# Side-chain changes in a minibinder against an Alistipes Arm domain protein

A surface crowded with lysine and arginine is an awkward place to bind. These side chains are long, flexible and well solvated, so a partner must repay the cost of ordering them and displacing their water. The site studied here, on an Arm DNA-binding domain-containing protein from Alistipes, spreads such residues across strands and loops, among a few hydrophobic side chains. The binder has 92 residues. All structures and binding outcomes below are computed, not measured.

Target sequence: MYSWKQDGISVKVVLDKRYLRNNGAYPIRIRVIYKRILKEFNTGIEATPLEWEKIKSSKAKAFLGIQQHIKERFEMIVQITERLSEKQEFSIAALKSLFYEVTCPSLKVDKGQ

Starting binder: DDVELTAFELLRMALRGYRRAKENGEKVTPRDIFAKLAYMAEDDEDMLDMVKMVIDELRELPEEVKRIIKDYVGIPVEEILRIAEEIRKELQ

The two are predicted to dock like this:
Amino acid sequence: MYSWKQDGISVKVVLDKRYLRNNGAYPIRIRVIYKRILKEFNTGIEATPLEWEKIKSSKAKAFLGIQQHIKERFEMIVQITERLSEKQEFSIAALKSLFYEVTCPSLKVDKGQ
Amino acid sequence: DDVELTAFELLRMALRGYRRAKENGEKVTPRDIFAKLAYMAEDDEDMLDMVKMVIDELRELPEEVKRIIKDYVGIPVEEILRIAEEIRKELQ
Repeated sequence: MYSWKQDGISVKVVLDKRYLRNNGAYPIRIRVIYKRILKEFNTGIEATPLEWEKIKSSKAKAFLGIQQHIKERFEMIVQITERLSEKQEFSIAALKSLFYEVTCPSLKVDKGQ
Repeated sequence: DDVELTAFELLRMALRGYRRAKENGEKVTPRDIFAKLAYMAEDDEDMLDMVKMVIDELRELPEEVKRIIKDYVGIPVEEILRIAEEIRKELQ
């Protein structure tokens, strides 16, 4: 599946095997590893292991929408990561802020912790 | 929904999971501390590097904290480290 690595930053599309959902599926997430931090962004898509194998390799039209959705999120995260790294400004927090600013502009208000 | 965990938080979760399983009467061994991390790293070199970072985190803890860990899980940190290195090598 999609994978990118540069400057000690790793971005990869994964099936999140930590959390089995009730229907036998696992979440598909975009995993970013930098230094000693693991960050995973949700795609909103879940897959069984069998469906995951098809999503990774199938050329069937039934999977084009899912594949494109995953690709768009992956490429956006990589683009933001590359830009931040080139400026020597990369951090997981910076990536998170810019990614959510682009995808969810109406949610810019800090809601606290 | 979103996941964000440091190597130290992953270590804490692993130790707590082991303690809870033992308290619940589950049949566990010290290797089970790292079972979930090992599963995540089976076919993922970047996650294997994260396992290395978790091991480094444990090794770098102050001796006072290592004694607290020993009291918490009932296993000397030196033994936990040896087991973690064995698992890391098996995953390569």

In the starting model, the binder's N-terminal segment pairs through its backbone with the target's Arg36, Leu38 and Glu40, while its second and third helices contribute side-chain contacts. Each variant is built from, and compared with, the best design so far, called the reference.

## 1. Binder positions 1, 43 and 56

On this prediction, changing aspartate 1 to proline, aspartate 43 to glutamate and aspartate 56 to arginine would make binding far weaker. No reliable pose emerges. In the reference, binder Asp1 hydrogen-bonds to the target's Arg29 and Asn42, Asp43 makes no lasting contact, and Asp56 grazes target Arg36. Proline removes a polar side chain, and the new arginine could repel Arg36, but these effects cannot be separated. The starting design remains the reference.

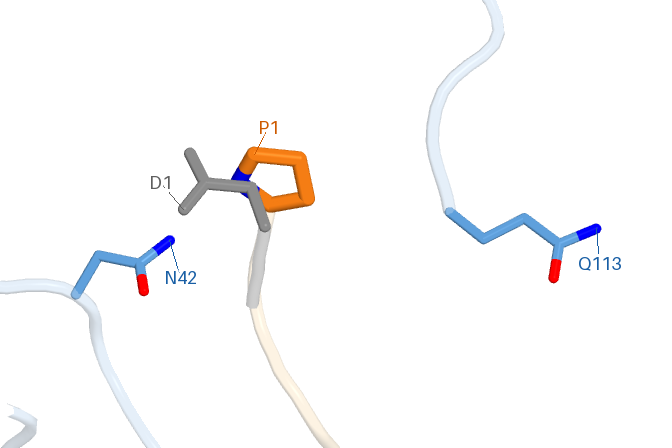
Aspartate 1 to proline near target Asn42 and Gln113, with the old side chain gray, the new one orange and target residues blue. Only one of the repeated predictions is pictured each time, with dashes for its possible hydrogen bonds; the text goes by what most predictions agree on, which may be fewer bonds.

## 2. Binder positions 2, 40 and 45

If the binder undergoes changes of aspartate 2 to tyrosine, methionine 40 to tryptophan and glutamate 45 to aspartate, its complex is predicted to form far more readily. The pose shifts. Position 2 trades its bonds to target Lys39, Asn42 and Tyr100 for backbone hydrogen bonds to the target's Arg18 and Tyr19. Trp40 rests against target Arg18 as methionine did, with a broad ring that may suit the flat guanidinium group. Position 45 has no stable contact in either form.

Binder Asp1 now lies against target Tyr19 and Arg29, and binder Asp43 forms a salt bridge with target Lys17, although binder Val3 and Tyr39 lose some packing. No single change can be credited, and all three carry forward in the new reference.

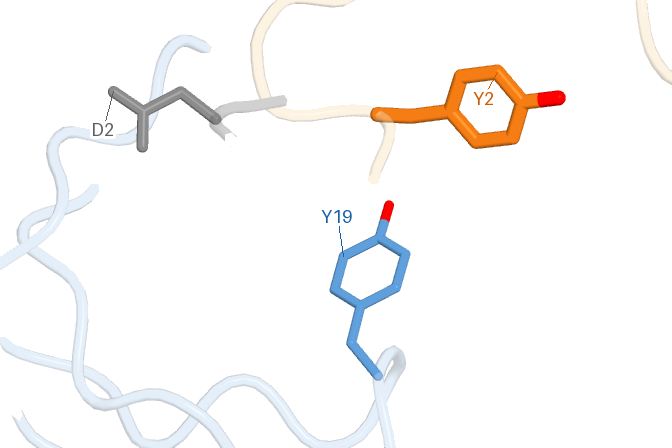
Aspartate 2 to tyrosine beside target Tyr19, with the old binder laid onto the new pose.

## 3. Binder positions 9 and 89

The variant with glutamate 9 to aspartate and lysine 89 to glutamate is predicted to bind better. Neither helical position touches the target consistently before or after, so contacts do not explain the gain. A more negative net charge may suit this basic site. Both changes are kept, and the variant becomes the reference.

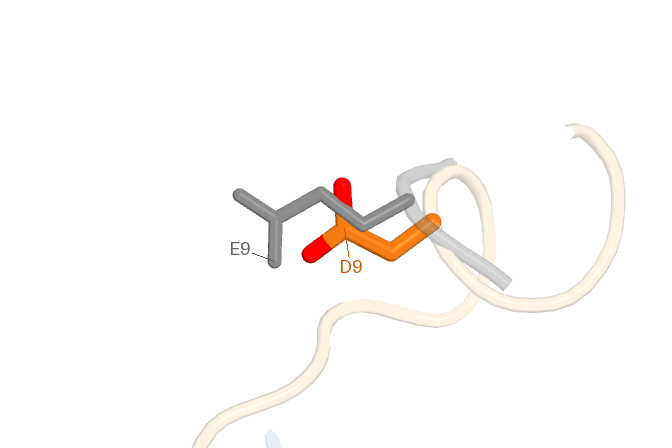
Glutamate 9 to aspartate, with no target residue close enough to be drawn.

## 4. Binder positions 1, 4 and 53

If aspartate 1 were changed to asparagine, glutamate 4 to aspartate and methionine 53 to leucine, predicted binding would be severely compromised. Neutral Asn1 loses the salt bridges to target Arg21 and Arg29. The shorter Asp4, in the binder's strand, still lies against target Lys39 but no longer bridges to Lys96. Leu53 keeps the packing on target Arg36 and adds Ile33, while the pose shifts. The lost charge pairs are a plausible cause, and the reference stands.

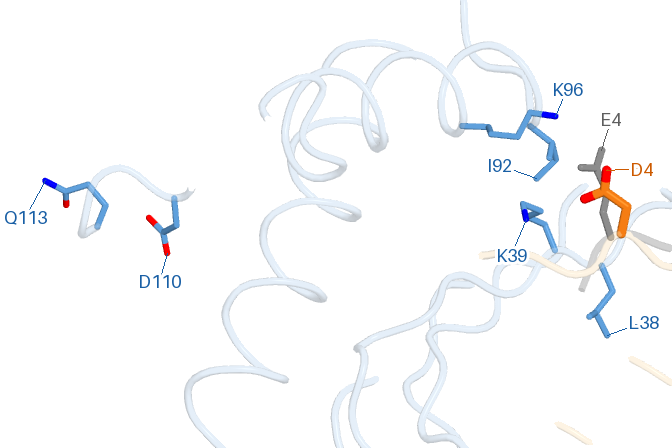
Glutamate 4 to aspartate, with target residues including Lys39, Ile92 and Lys96.

## 5. Binder positions 7, 53 and 60

With alanine 7 changed to valine, methionine 53 to isoleucine and glutamate 60 to arginine, predicted binding suffers greatly. The complex has no dependable model. All three original residues meet target Arg36: Ala7 by a backbone hydrogen bond and packing, Met53 by packing, and Glu60 by a salt bridge. Branched side chains may crowd this spot, and Arg60 would replace attraction with repulsion. None of the changes is kept.

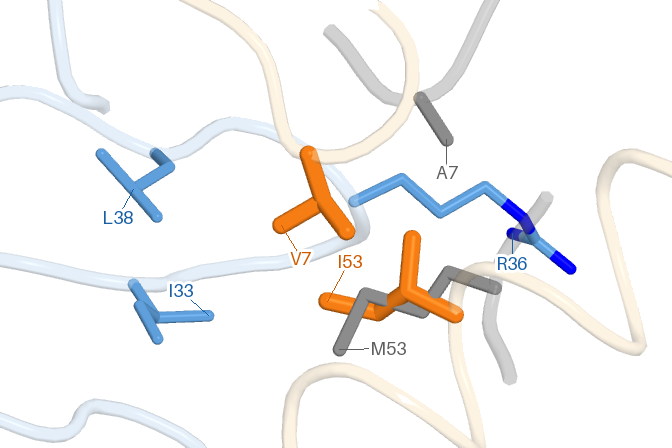
Methionine 53 to isoleucine and alanine 7 to valine, with target Ile33, Arg36 and Leu38.

## 6. Binder position 44

The aspartate 44 to glycine variant, compared with the reference, is judged equivalent in predicted binding. This loop position gives up its salt bridge to target Arg31. The pose shifts, breaking the binder's contacts from positions 1 and 2 to target Tyr19 while adding others, including binder Glu4 against target Ile37. The bridge appears dispensable, perhaps because the new contacts compensate. The reference retains Asp44.

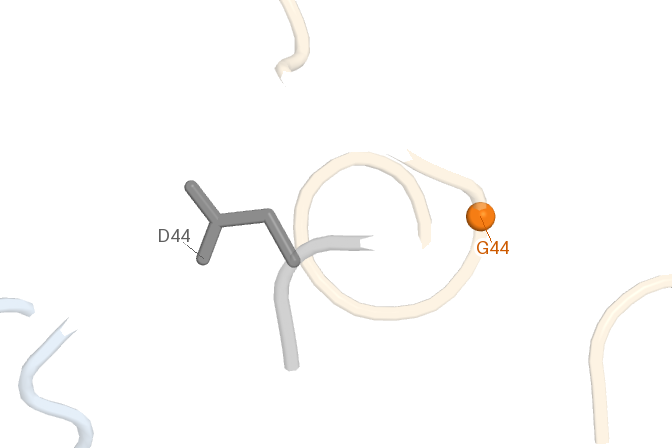
Aspartate 44 to glycine, with the old binder laid onto the new pose and no target residue near enough to show.

## 7. Binder positions 1 and 57

Changing aspartate 1 to glutamate and glutamate 57 to aspartate would, on this prediction, make binding much weaker. No pose can be assigned with confidence. In the reference, binder Asp1 pairs with target Arg21 and Arg29, and binder Glu57 both lies along and pairs with target Arg36. Both changes preserve charge, which suggests that side-chain length matters at one or both positions. The reference is unchanged.

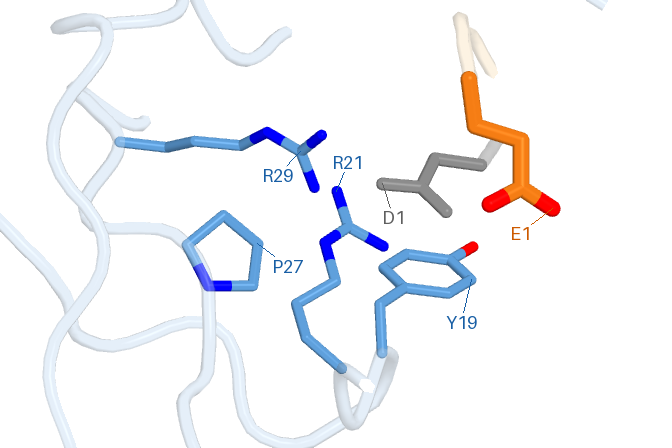
Aspartate 1 to glutamate among target Tyr19, Arg21, Pro27 and Arg29, with the variant laid onto the earlier pose.

## 8. Binder position 46

If aspartate 46 becomes glutamate, the complex is expected to form far less readily. The model yields no trustworthy pose. Asp46, in the binder's third helix, sits against target Lys12, Arg31 and Ile33 and forms salt bridges with the two basic residues. Because this change is isolated, the result suggests a close fit in which one extra methylene misplaces the carboxylate. Asp46 stays.

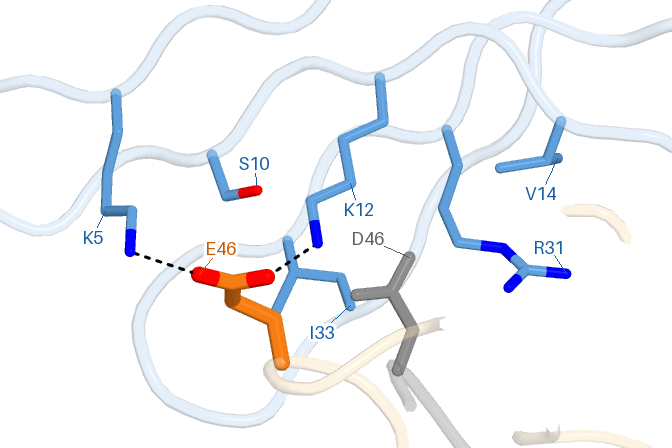
Aspartate 46 to glutamate, with target residues including Lys12, Arg31 and Ile33.

## 9. Binder positions 3 and 56

For valine 3 to isoleucine together with aspartate 56 to tyrosine, the prediction is about the same binding. Ile3 keeps the backbone hydrogen bond and packing with target Glu40 but loses touch with Arg29. Tyr56 lies against target Arg36 in place of a salt bridge. In the shifted pose, contacts with target Tyr19 disappear and packing on Ile37 and Leu38 is gained. These exchanges may cancel, and neither change is adopted.

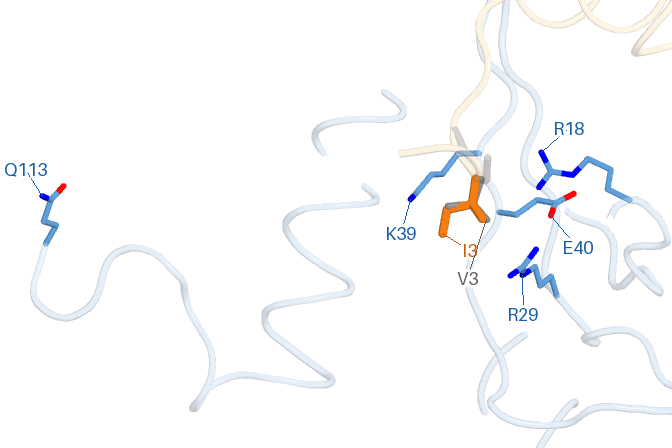
Valine 3 to isoleucine, with target residues including Arg18, Arg29, Lys39 and Glu40.

## 10. Binder position 56

Were aspartate 56 changed to glutamate, modelled binding would probably be almost untouched. The salt bridge to target Arg36 fades to a glancing contact. Binder Glu57 and Glu60 also pair with that arginine in the reference, which may make this bridge redundant. The reference stands.

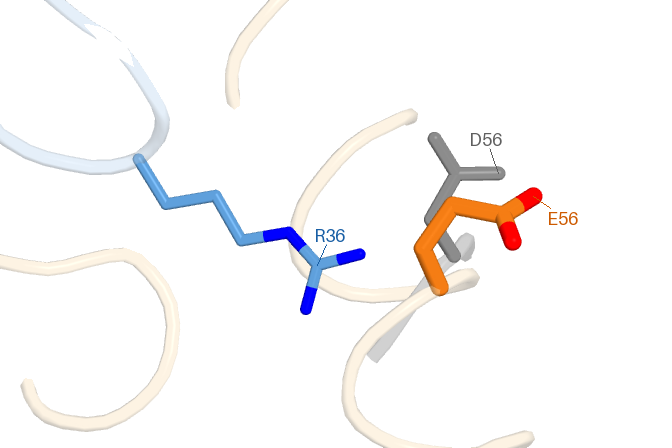
Aspartate 56 to glutamate beside target Arg36.

## 11. Binder positions 44 and 46

On changing aspartate 44 to serine and aspartate 46 to asparagine, computed binding suffers heavily. Ser44 makes no lasting contact, and Asn46 holds only a hydrogen bond to target Arg31, without the former salt bridges or packing. The pose shifts, moving binder Asp1 from target Arg21 toward Lys39 and Tyr100. Since glycine at 44 is tolerated, the lost charge at 46 is the likelier cause, though removing both acids may compound it. Neither change is kept.

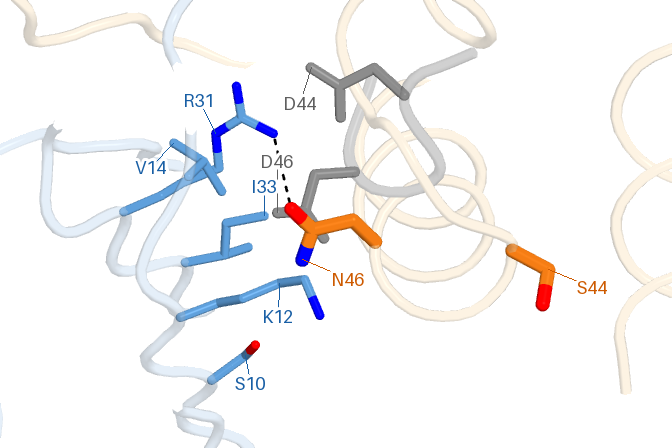
Aspartate 46 to asparagine and aspartate 44 to serine, with target residues including Lys12, Arg31 and Ile33.

## 12. Binder positions 44, 46 and 60

The variant with aspartate 44 to alanine, aspartate 46 to tryptophan and glutamate 60 to aspartate is judged far worse than the reference in predicted binding. Ala44 loses the bridge to target Arg31, whereas Asp60 keeps the one to Arg36. In a shifted pose, Trp46 covers target Lys12, Val14, Arg31 and Ile33 but offers no charge. Broader packing apparently cannot replace the carboxylates here, and the reference holds.

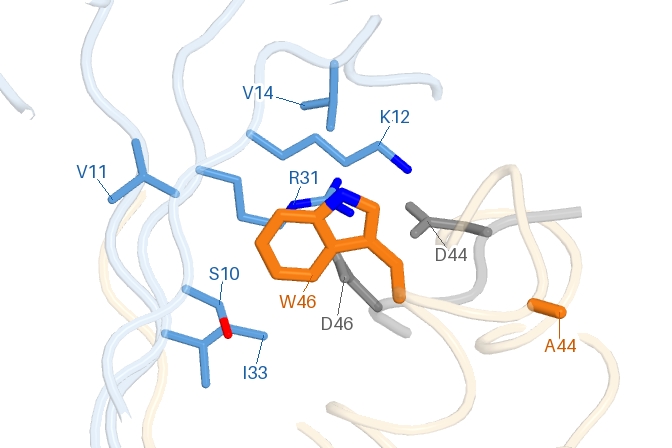
Aspartate 46 to tryptophan and aspartate 44 to alanine, with target residues including Lys12, Val14, Arg31 and Ile33.

## 13. Binder position 6

On this prediction, threonine 6 to valine would make binding far weaker. Thr6, in the binder's strand, only brushes target Arg36 and Ile37. Val6 has no stable contact, and the binder adopts a different pose. Such marginal contacts do not explain the loss. Valine has a similar shape but lacks the hydroxyl, which may help to organize the start of the binder's first helix. Thr6 stays.

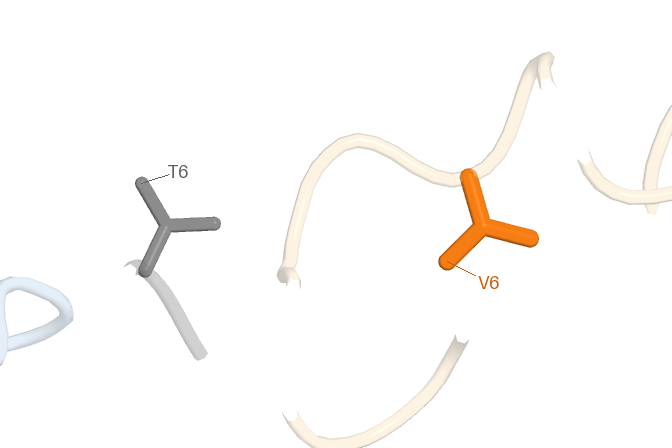
Threonine 6 to valine, with the old binder laid onto the new pose and no target residue within drawing range.

## 14. Binder position 3

If valine 3 becomes leucine, the complex is predicted to form more readily. Leu3 keeps the backbone hydrogen bond to target Glu40 and the packing on Arg29, but no longer packs against Glu40. No new contact accounts for the gain. Leucine branches farther from the backbone than valine or isoleucine, and may fit better along the aliphatic part of Arg29. This variant becomes the reference.

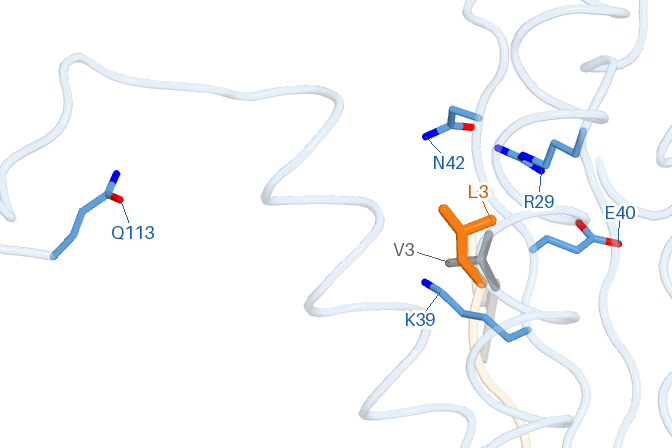
Valine 3 to leucine, with target residues including Arg29, Lys39, Glu40 and Asn42.

## 15. Binder positions 4, 5 and 50

The variant with glutamate 4 to aspartate, leucine 5 to aspartate and methionine 50 to serine is expected to bind far worse. Its pose is unresolved. In the reference, binder Glu4 reaches target Lys96, Leu5 pairs through its backbone with target Leu38, and Met50 packs on that same leucine. Aspartate favors strands poorly, and serine offers little hydrophobic surface, so both strand pairing and packing may suffer. The changes are discarded.

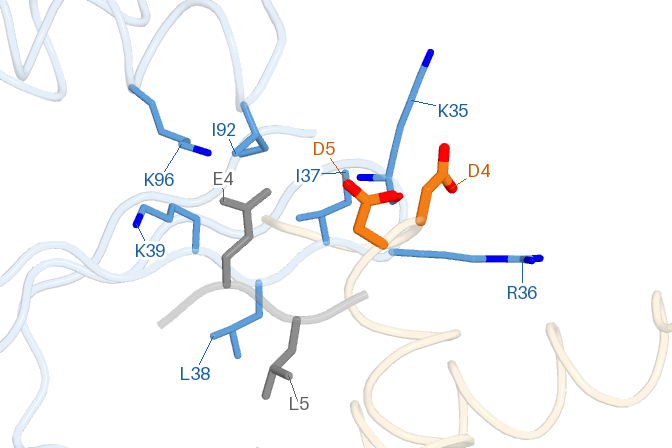
Glutamate 4 to aspartate and leucine 5 to aspartate near target Leu38, Lys39 and Lys96, with the variant laid onto the earlier pose.

## 16. Binder positions 3, 5 and 7

If leucine 3 were changed to alanine, leucine 5 to lysine and alanine 7 to lysine, modelled binding would be badly compromised. Ala3 loses the packing on target Arg29 and the backbone bond to Glu40. The lysines keep their backbone bonds but bring positive charge close to target arginines, Lys5 to Arg18 and Lys7 to Arg36. The pose shifts, and binder Asp1 loses its bridge to target Arg21. Repulsion and lost packing may both contribute, and the reference stands.

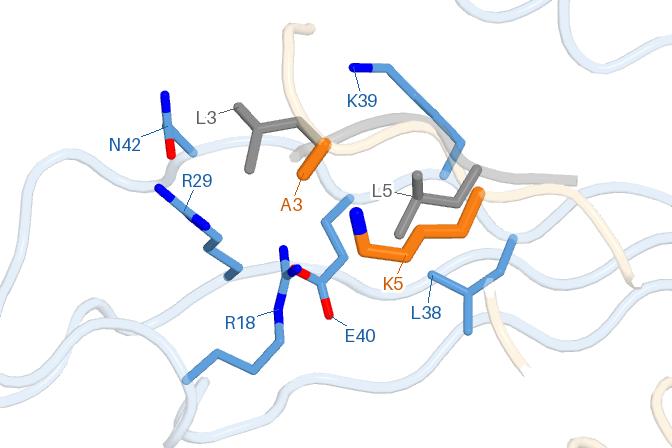
Leucine 5 to lysine and leucine 3 to alanine, with target residues including Arg18, Arg29, Leu38 and Glu40.

## 17. Binder position 3

With leucine 3 changed to aspartate, predicted binding suffers. Asp3 keeps the backbone bond to target Glu40 and gains a salt bridge to Lys39, but it leaves Arg29 and lies against the like-charged Glu40. Binder Asp56 also loses its bridge to target Arg36. The new charge pair seems not to repay the loss of a hydrophobic side chain, and Leu3 stays.

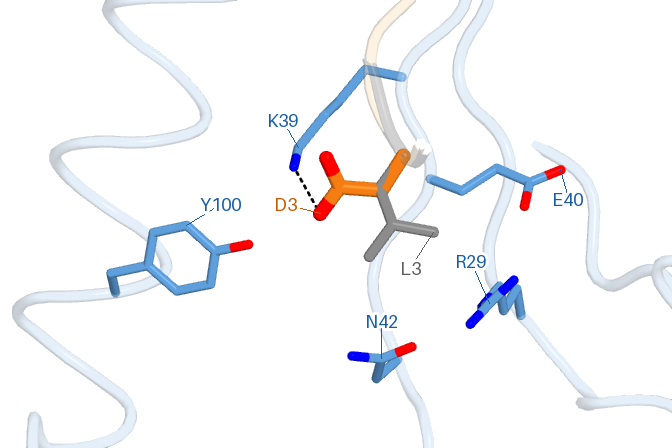
Leucine 3 to aspartate, with target residues including Arg29, Lys39 and Glu40.

## What the predictions favor

The best design is variant 14, which has a confidently modelled interface and far better predicted binding than the start. It carries Tyr2, Leu3, Asp9, Trp40, Asp45 and Glu89.

Final binder: DYLELTAFDLLRMALRGYRRAKENGEKVTPRDIFAKLAYWAEDDDDMLDMVKMVIDELRELPEEVKRIIKDYVGIPVEEILRIAEEIREELQ

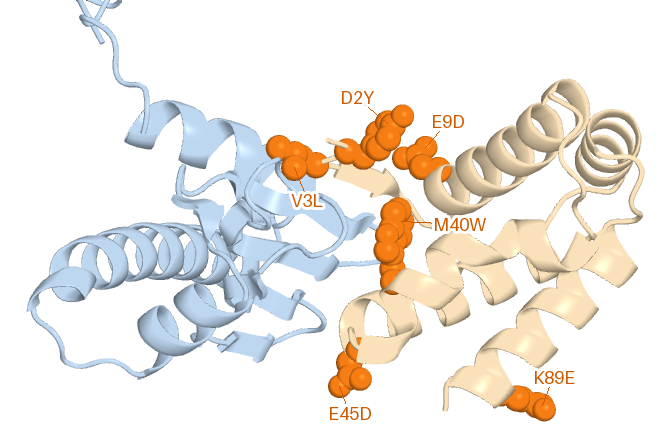
The final complex, with the target pale blue, the binder pale orange and side chains that differ from the start as orange spheres.

The predictions favor an N-terminal segment whose backbone, at binder positions 3, 5 and 7, pairs with the target's Glu40, Leu38 and Arg36. Leucine is the best residue tried at position 3, and Thr6 is worth keeping despite its slight contact. Binder Trp40 and Met47 against target Arg18, Met50 against Leu38 and Met53 against Arg36 supply further packing, though none is tested alone.

Around this packing, the models favor acids of the appropriate length. The clearest case is binder Asp46, between target Lys12 and Arg31. Grouped changes also support binder Asp1 at target Arg21 and Arg29, Glu4 at Lys96, and Glu57 and Glu60 at Arg36. The salt bridges from binder positions 44 and 56 appear more expendable.

The predictions argue against placing positive charge beside the target's arginines, lengthening or neutralizing binder Asp46, and putting an acid at binder position 3. Even on this basic surface, a carboxylate appears to help only where its reach and neighbors suit it.